# A nanobody against the surface loops of a signal peptidase

A loop proline, flanked by a cysteine and a threonine, marks this site on the S26 family signal peptidase from Ferrimicrobium sp. The binder is a nanobody, and both chains are numbered sequentially, without an antibody scheme. All structures and outcomes here are computed predictions, so real binding may differ.

Target sequence: MRRRARLALSLPSLVMASGALAWAMVQRYEVVGDSMCPTLTHGDRLLVLKWRWVPVGRILVLQDSHSDDPFIKRLVRRSHSSIWVEGDNSLGSTDSRQLGWFSNKSVVGWAIYRYYPSSRAGSLIGE

Starting nanobody: DVQLVESGGGLVQPGGSLRLSCAASESSLGNPAVAWYRQGPGEQRELVAVISSDDRTEYADSVKGRFTISRDNAKNMVYLLMSNLRPEDTAVYYCNRSPGSPWGQGTQVTVSS

Structure prediction before any mutation:
């Protein structure tokens, strides 16, 4: 039946579309440098949820419009459309303490999981 | 979650030395990065030294050349060797794996003549 074939294709298509959407909401990043040490170290690989409304105290990935490279900091404070971010390693982080407030539009997402190295894999949500 | 336990503090004269120890209360996974912090009277807690999971180290300018952070993998211990101590080093010292992780009680270091 032509209608049964459409239904069968529709079910596999919904599963594939749901998986593709979930995959599209998550992006992988590699930590470069030690600005988030000891929480994150150079070479850590992270899953980042592409979501701009991240709770205060959580780890963000940011992209400045004038920089080619994204960077990783902790959200310390939010005021209207601006955010104050700091690296956990105050000894080696250039962040809001030097640069001031960033636009909330700079937020790429919320770092929610470290998947590599396996010996330190785990959720970052409670960090 | 594993809480780190600090020890080795005490009273010492200016120019003296102490070695602080940082131990896990339970076994820990992998080779975690660890940092030492200190909090003086009426001050905010400040980062003093950090050792990464691959043993790279960094120090606050105020302690460079005097303090050394190190790890003993066989014992799951991290140390802070403090030399040439000054009165301004007086503080409660803490070790932790993340600012979001539970803090221990710390260990008091007092540098006084």
């Amino acid at each position: 039946m032509r209608r049964r074939a459409r239904l069968a294709l529709s079910l596999p298509s919904l599963v594939m579309a749901s998986g593709a959407l979930a995959w599209a909401m998550v992006q992988r990043y590699e930590v470069v440098g030690d600005s988030m040490c000891p929480t994150l170290t150079h070479g850590d690989r992270l899953l980042v949820l592409k979501w701009r409304w991240v709770p205060v105290g959580r780890i963000l990935v940011l992209q400045d419009s004038h920089s080619d490279d994204p960077f990783i900091k902790r959200l310390v404070r939010r005021s209207h459309s601006s955010i104050w971010v700091e690296g956990d390693n105050s000894l080696g982080s250039t962040d809001s303490r030097q640069l001031g407030w960033f636009s909330n539009k700079s937020v790429v997402g919320w770092a929610i999981y470290r998947y590599y190295p396996s010996s330190r894999a785990g959720s970052l949500i409670g960090e | 979650d594993v809480q780190l336990v600090e020890s080795g503090g005490g009273l010492v004269q200016p120019g003296g030395s102490l070695r602080l120890s940082c131990a896990a209360s339970e076994s820990s996974l992998g080779n975690p990065a660890v940092a030492w912090y200190r909090q003086g009277p009426g001050e905010q807690r400040e980062l003093v030294a950090v050792i990464s999971s691959d043993d790279r180290t960094e120090y606050a300018d105020s302690v460079k050349g005097r303090f050394t952070i190190s790890r003993d993998n066989a014992k799951n211990m991290v140390y802070l060797l403090m030399s040439n101590l000054r009165p301004e080093d007086t503080a409660v010292y803490y070790c932790n794996r993340s600012p979001g992780s539970p803090w221990g009680q710390g260990t008091q270091v007092t540098v006084s003549s």

The nanobody's A33 and A35 (CDR1) and V50 (CDR2) gather around that proline, target P38, while framework L47 rests on target N89 and L91. In CDR2, R56 and E58 face target D34, and in CDR3, S98 and P99 reach target T39, D88 and E127. Each candidate is built on the baseline, the best design so far, and compared with it.

## CDR3 and the CDR2 face

The first candidate combines E58R/S98I, and its predicted affinity is far lower. In the baseline, E58 hydrogen-bonds to target N89, and S98 to target T39 and E127. Isoleucine cannot make serine's side-chain bonds, but the variant has no reliable docked position, and either change could be responsible.

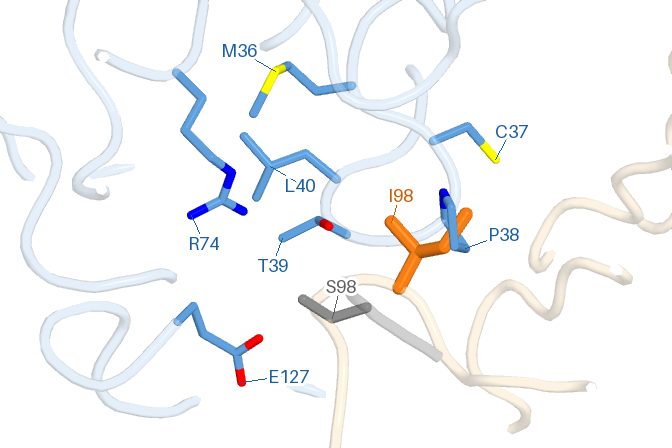
S98I laid onto the baseline pose near target P38, T39 and E127, with the old side chain gray, the new one orange and target residues blue. Only one of the repeated predictions is pictured each time, with dashes for its possible hydrogen bonds; a bond that most other predictions lack is treated as absent in the text.

P99L is predicted to be tolerated, with no real gain. Leucine lies against target D88 as proline does. The bond from binder S98 to target T39 disappears, while the backbones of L99 and G100 bond to target T39 and E127 respectively, which may compensate.

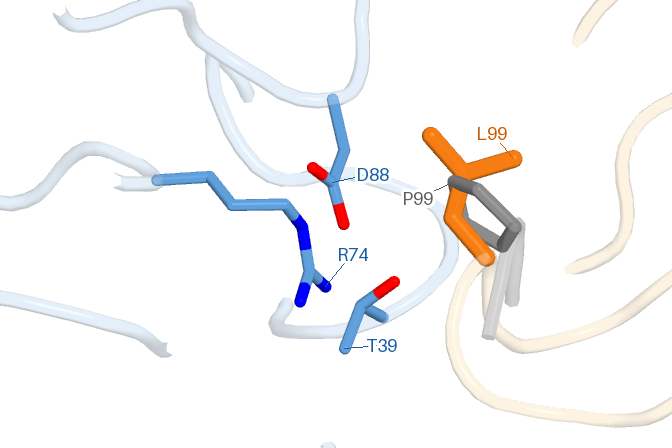
P99L beside target T39, R74 and D88.

With Y59R/R97T, predicted affinity is essentially unchanged. Before and after, binder position 59 only grazes target L91, and position 97 target P38 and T39, so there is probably little to lose.

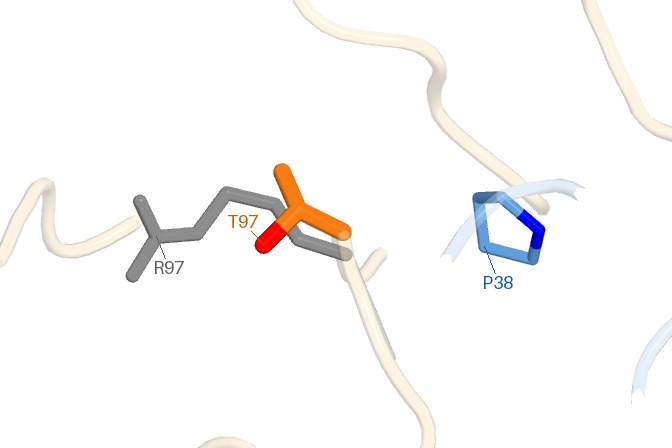
R97T near target P38.

V50A/S53P, both in CDR2, is predicted to be severely damaging, and no convincing complex forms. V50 covers target C37 and P38, whereas S53 only skims target T41 and R120. Alanine may leave a hydrophobic gap, though the pair does not separate that from any effect of the proline.

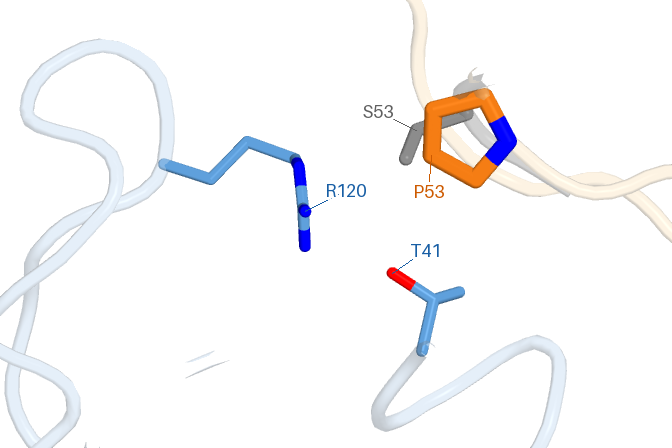
S53P with target T41 and R120.

## The CDR1 rim and the target's D34 loop

N31W lowers predicted affinity. The asparagine brushes target R120, but tryptophan finds no stable partner, and neighbouring binder P32 leans on R120 instead. Binder S98 also loses its bond to target T39, a loss that P99L tolerates, so the contacts do not readily explain the drop.

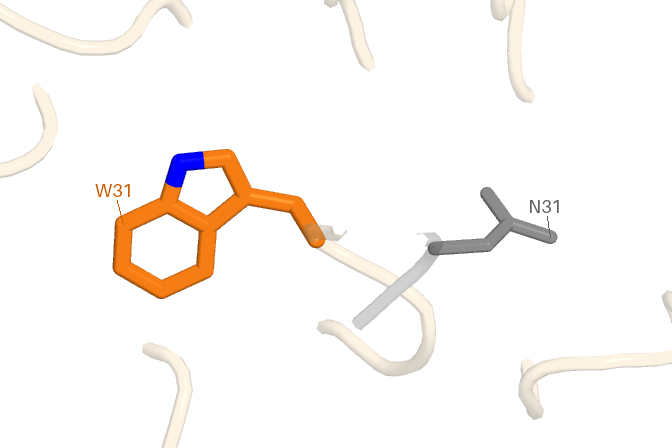
N31W, with the old binder laid onto the new pose and no target residue near enough to draw.

For S52T/R56S, predicted affinity is much lower. S52 makes only glancing contact with target C37 and T41, but R56 forms a salt bridge with target D34. That makes the arginine the likelier reason why the variant cannot be placed with confidence.

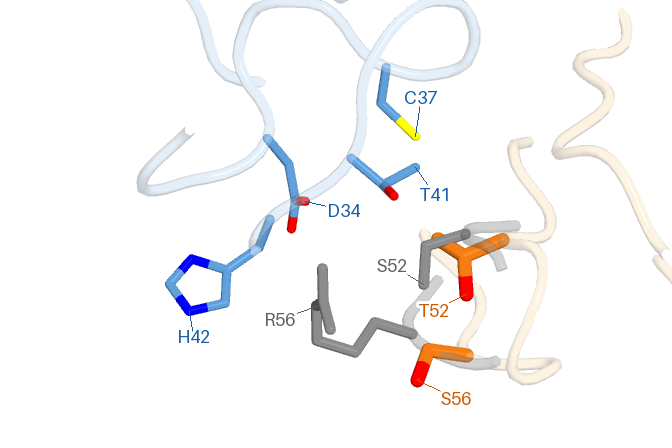
S52T/R56S among target D34, C37, T41 and H42.

R56S alone is also predicted to be severely damaging, again leaving the binding mode uncertain. This change is therefore sufficient. Serine has neither the reach nor the charge to pair with target D34, which suggests that the salt bridge anchors CDR2.

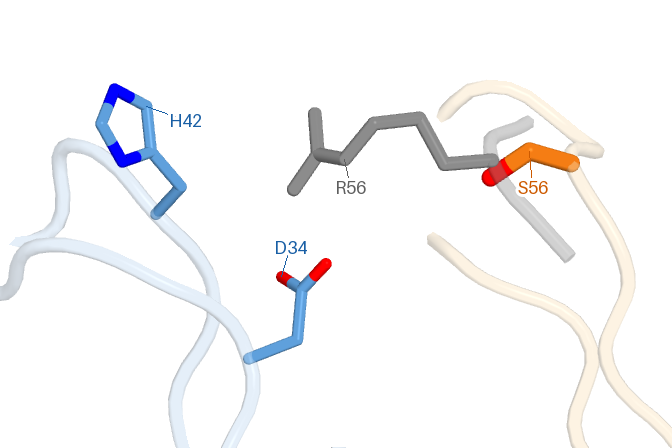
R56S opposite target D34 and H42.

L29P/E58N leaves predicted affinity about where it is. N58 keeps the hydrogen bond to target N89, adds packing against target L91 and removes a negative charge beside target D34, while P29 stays peripheral, near target S119 and R120. Relieving the repulsion brings no evident benefit, at least in this pairing.

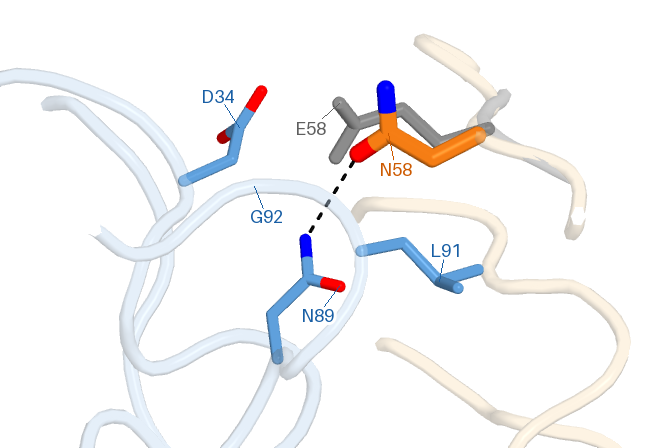
E58N with target D34, N89, L91 and G92.

The G30Q/Y59G candidate is predicted to be tolerated. Q30 just reaches target S119 and R120, and binder position 59 remains at the fringe of target L91 even without a side chain. The tyrosine ring appears to contribute little.

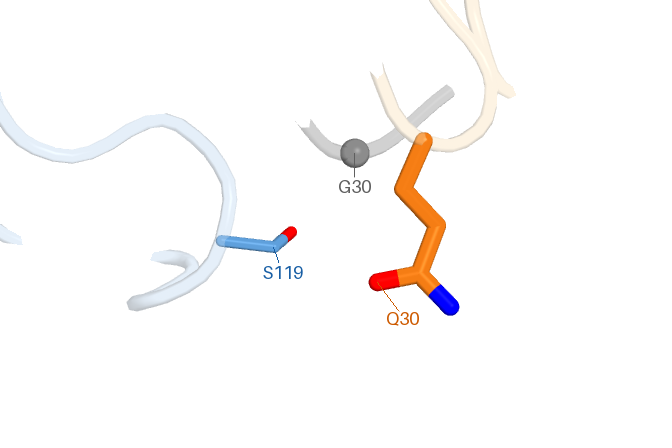
G30Q near target S119.

## Around target P38, T39 and T41

Predicted affinity is lower for N31W/P99Y. The contacts look richer: W31 lies against target R120, Y99 against target R74 and D88, and the CDR3 backbone bonds to target T39 and E127, although S98 loses its T39 bond. They do not account for the result, but N31W is damaging by itself and is the natural suspect.

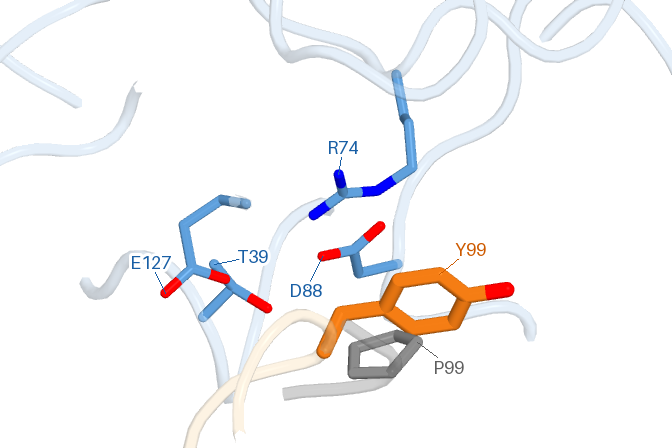
P99Y among target T39, R74, D88 and E127.

S53P/R56S is predicted to be highly damaging, with no dependable pose. Removing the arginine that pairs with target D34 already does this alone, so we learn little about the proline near target T41.

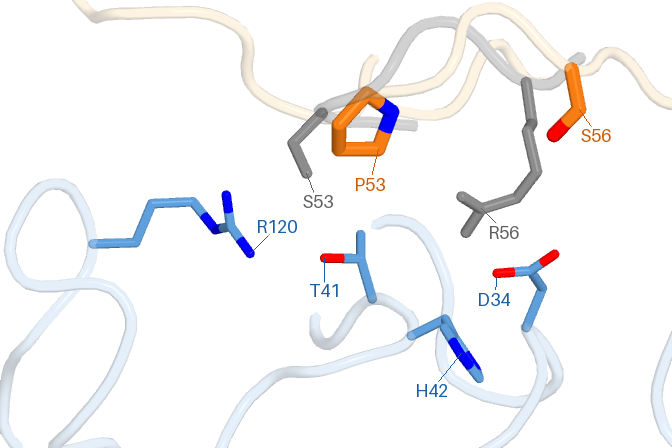
S53P/R56S with target D34, T41, H42 and R120.

With L29M/S98P, predicted affinity falls steeply and the docking becomes uncertain. L29 hardly meets target S119, whereas S98 bonds to target T39 and E127. Proline removes the hydroxyl and constrains the backbone, a plausible cause, though neither replacement of S98 is tested alone.

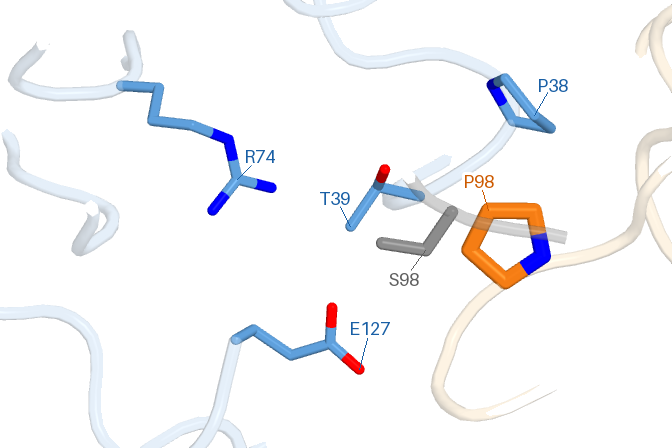
S98P beside target P38, T39, R74 and E127.

Y59Q makes no appreciable difference to predicted affinity. Like tyrosine, arginine and glycine at this position, glutamine merely skirts target L91.

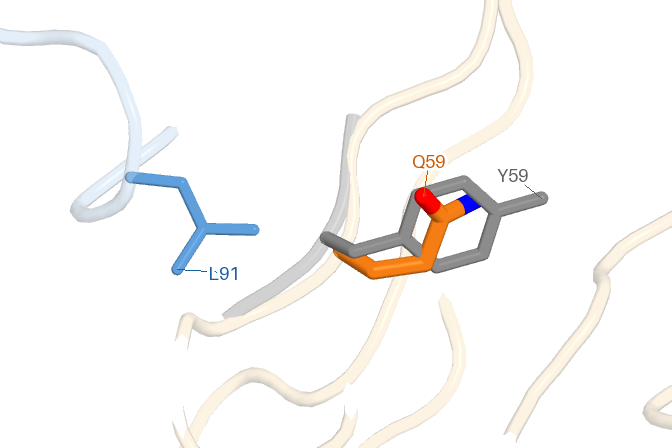
Y59Q next to target L91.

A33P is predicted to be tolerated. Alanine touches target P38, and proline extends that contact to target C37, T41 and R120, yet the wider footprint brings no advantage. The starting design is still the baseline.

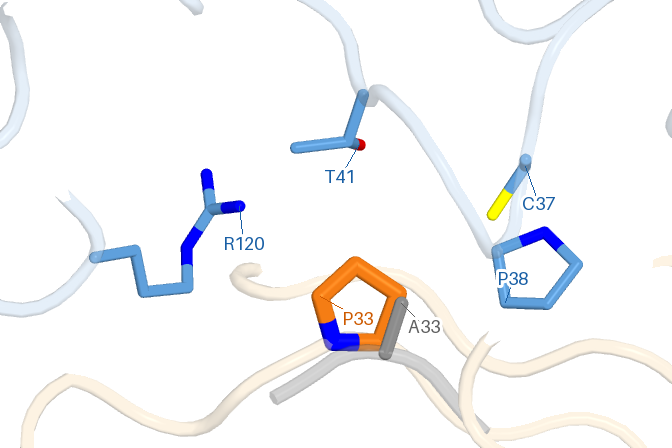
A33P against target C37, P38, T41 and R120.

## The acidic residues of CDR2

With E58Y, predicted affinity is higher. Glutamate bonds to target N89 but puts a like charge near target D34. Tyrosine gives up the N89 bond, hydrogen-bonds to D34 and lays its ring against target D34, L91 and G92. Since the neutral asparagine gives no gain in its pairing, the ring and new bond probably matter beyond charge removal. E58Y joins the baseline.

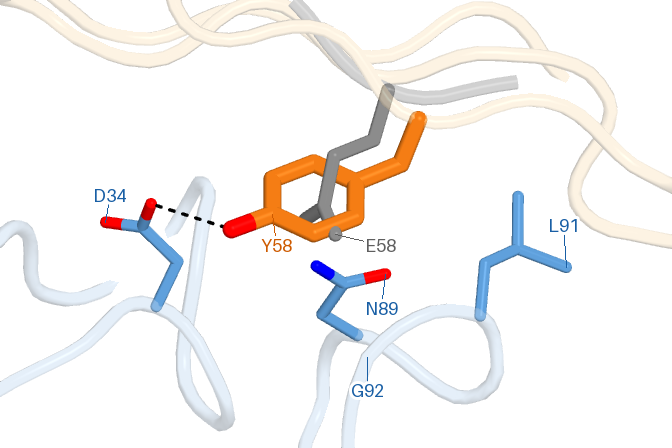
E58Y among target D34, N89, L91 and G92.

On that background, D54S/D55G is predicted to be severely damaging, and the nanobody has no trustworthy placement. D54 scarcely reaches target H42 and D55 has no consistent partner, so direct contacts do not explain it. The aspartates may help shape the turn that presents R56.

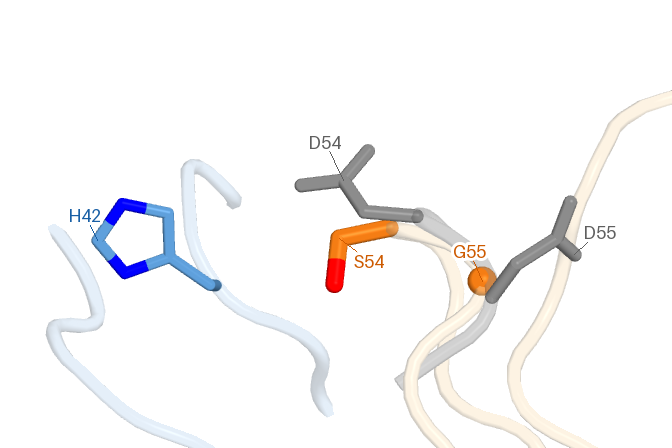
D54S/D55G laid onto the baseline pose near target H42.

D54S/R56S gives far lower predicted affinity and no settled complex. It alters the light contact with target H42 and removes the salt bridge to target D34. Having Y58 available to bond with D34 does not rescue this pair.

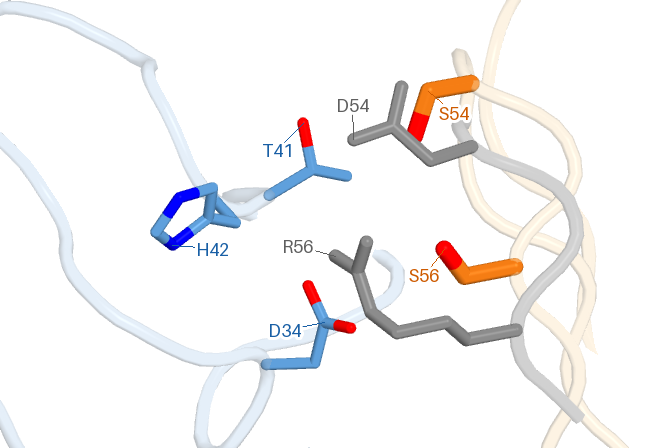
D54S/R56S with target D34, T41 and H42.

## The target's C-terminal segment

S53P/G100R is predicted to be advantageous. In the current baseline S53 hydrogen-bonds to target T41, and proline keeps only the packing there. Where G100 barely reaches target E127, arginine stretches along target G57, R74 and E127 and bonds to the backbone of target G126. These contacts may outweigh its closeness to the positive target residues R58 and R74, but neither change is isolated. Both are carried forward.

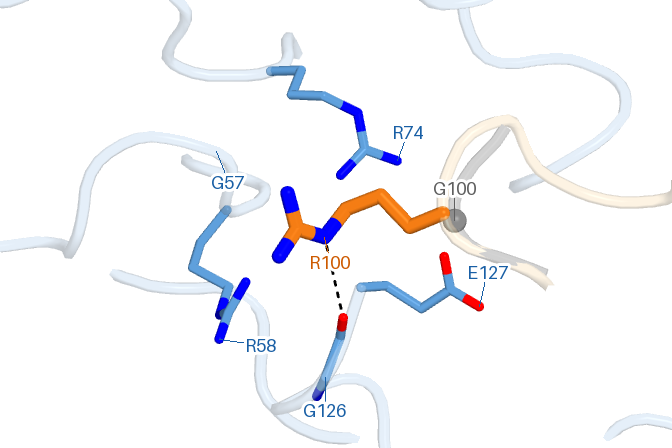
G100R among target G57, R58, R74, G126 and E127.

P32Y/S52T raises predicted affinity. P32 has no lasting target contact, whereas tyrosine bonds to the backbone of target S119 and lies against target R120. Binder N31 now also packs against S119 and bonds through its backbone to R120. T52 stays in marginal contact with target D34, C37 and T41, and binder V50 loses its packing on C37. The CDR1 contacts seem the likelier source of the gain, though the changes are tested only together. Both enter the baseline.

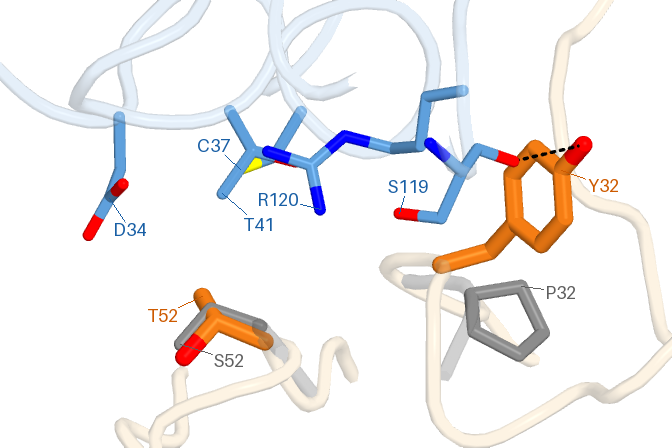
P32Y/S52T with target D34, C37, T41, S119 and R120.

## The whole interface

The best design carries P32Y/S52T/S53P/E58Y/G100R. Its predicted affinity is far higher than that of the start, and its interface is modelled with confidence.

Final nanobody: DVQLVESGGGLVQPGGSLRLSCAASESSLGNYAVAWYRQGPGEQRELVAVITPDDRTYYADSVKGRFTISRDNAKNMVYLLMSNLRPEDTAVYYCNRSPRSPWGQGTQVTVSS

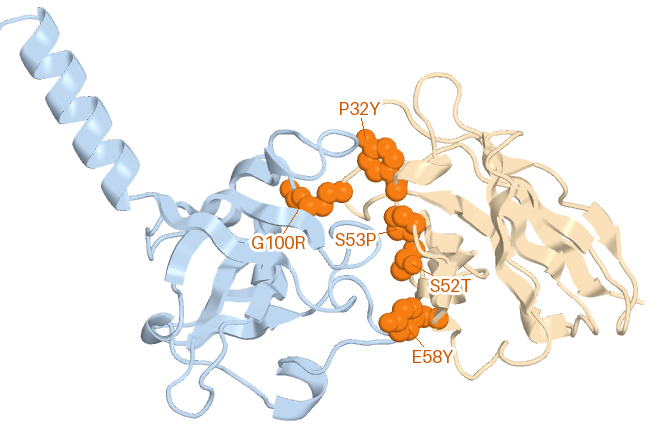
The final complex, with the target pale blue, the binder pale orange and side chains that differ from the start as orange spheres.

The predictions favor a binder that meets target D34 with an arginine at 56 and a tyrosine at 58, whose ring also covers target L91 and G92. Single changes support both choices. Small nonpolar residues at 33 and 35 sit on target P38, L47 covers target N89 and L91, and a small polar serine at 98 fits against target T39 and bonds to E127. On the evidence of paired changes, they also favor tyrosine at 32 and arginine at 100 to engage the target's C-terminal segment, together with T52 and P53.

Binder positions 59 and 99 appear permissive. The changes to avoid are serine at 56 and tryptophan at 31 and, less certainly because they come only in pairs, shrinking V50, replacing S98 with isoleucine or proline, and removing the aspartates at 54 and 55.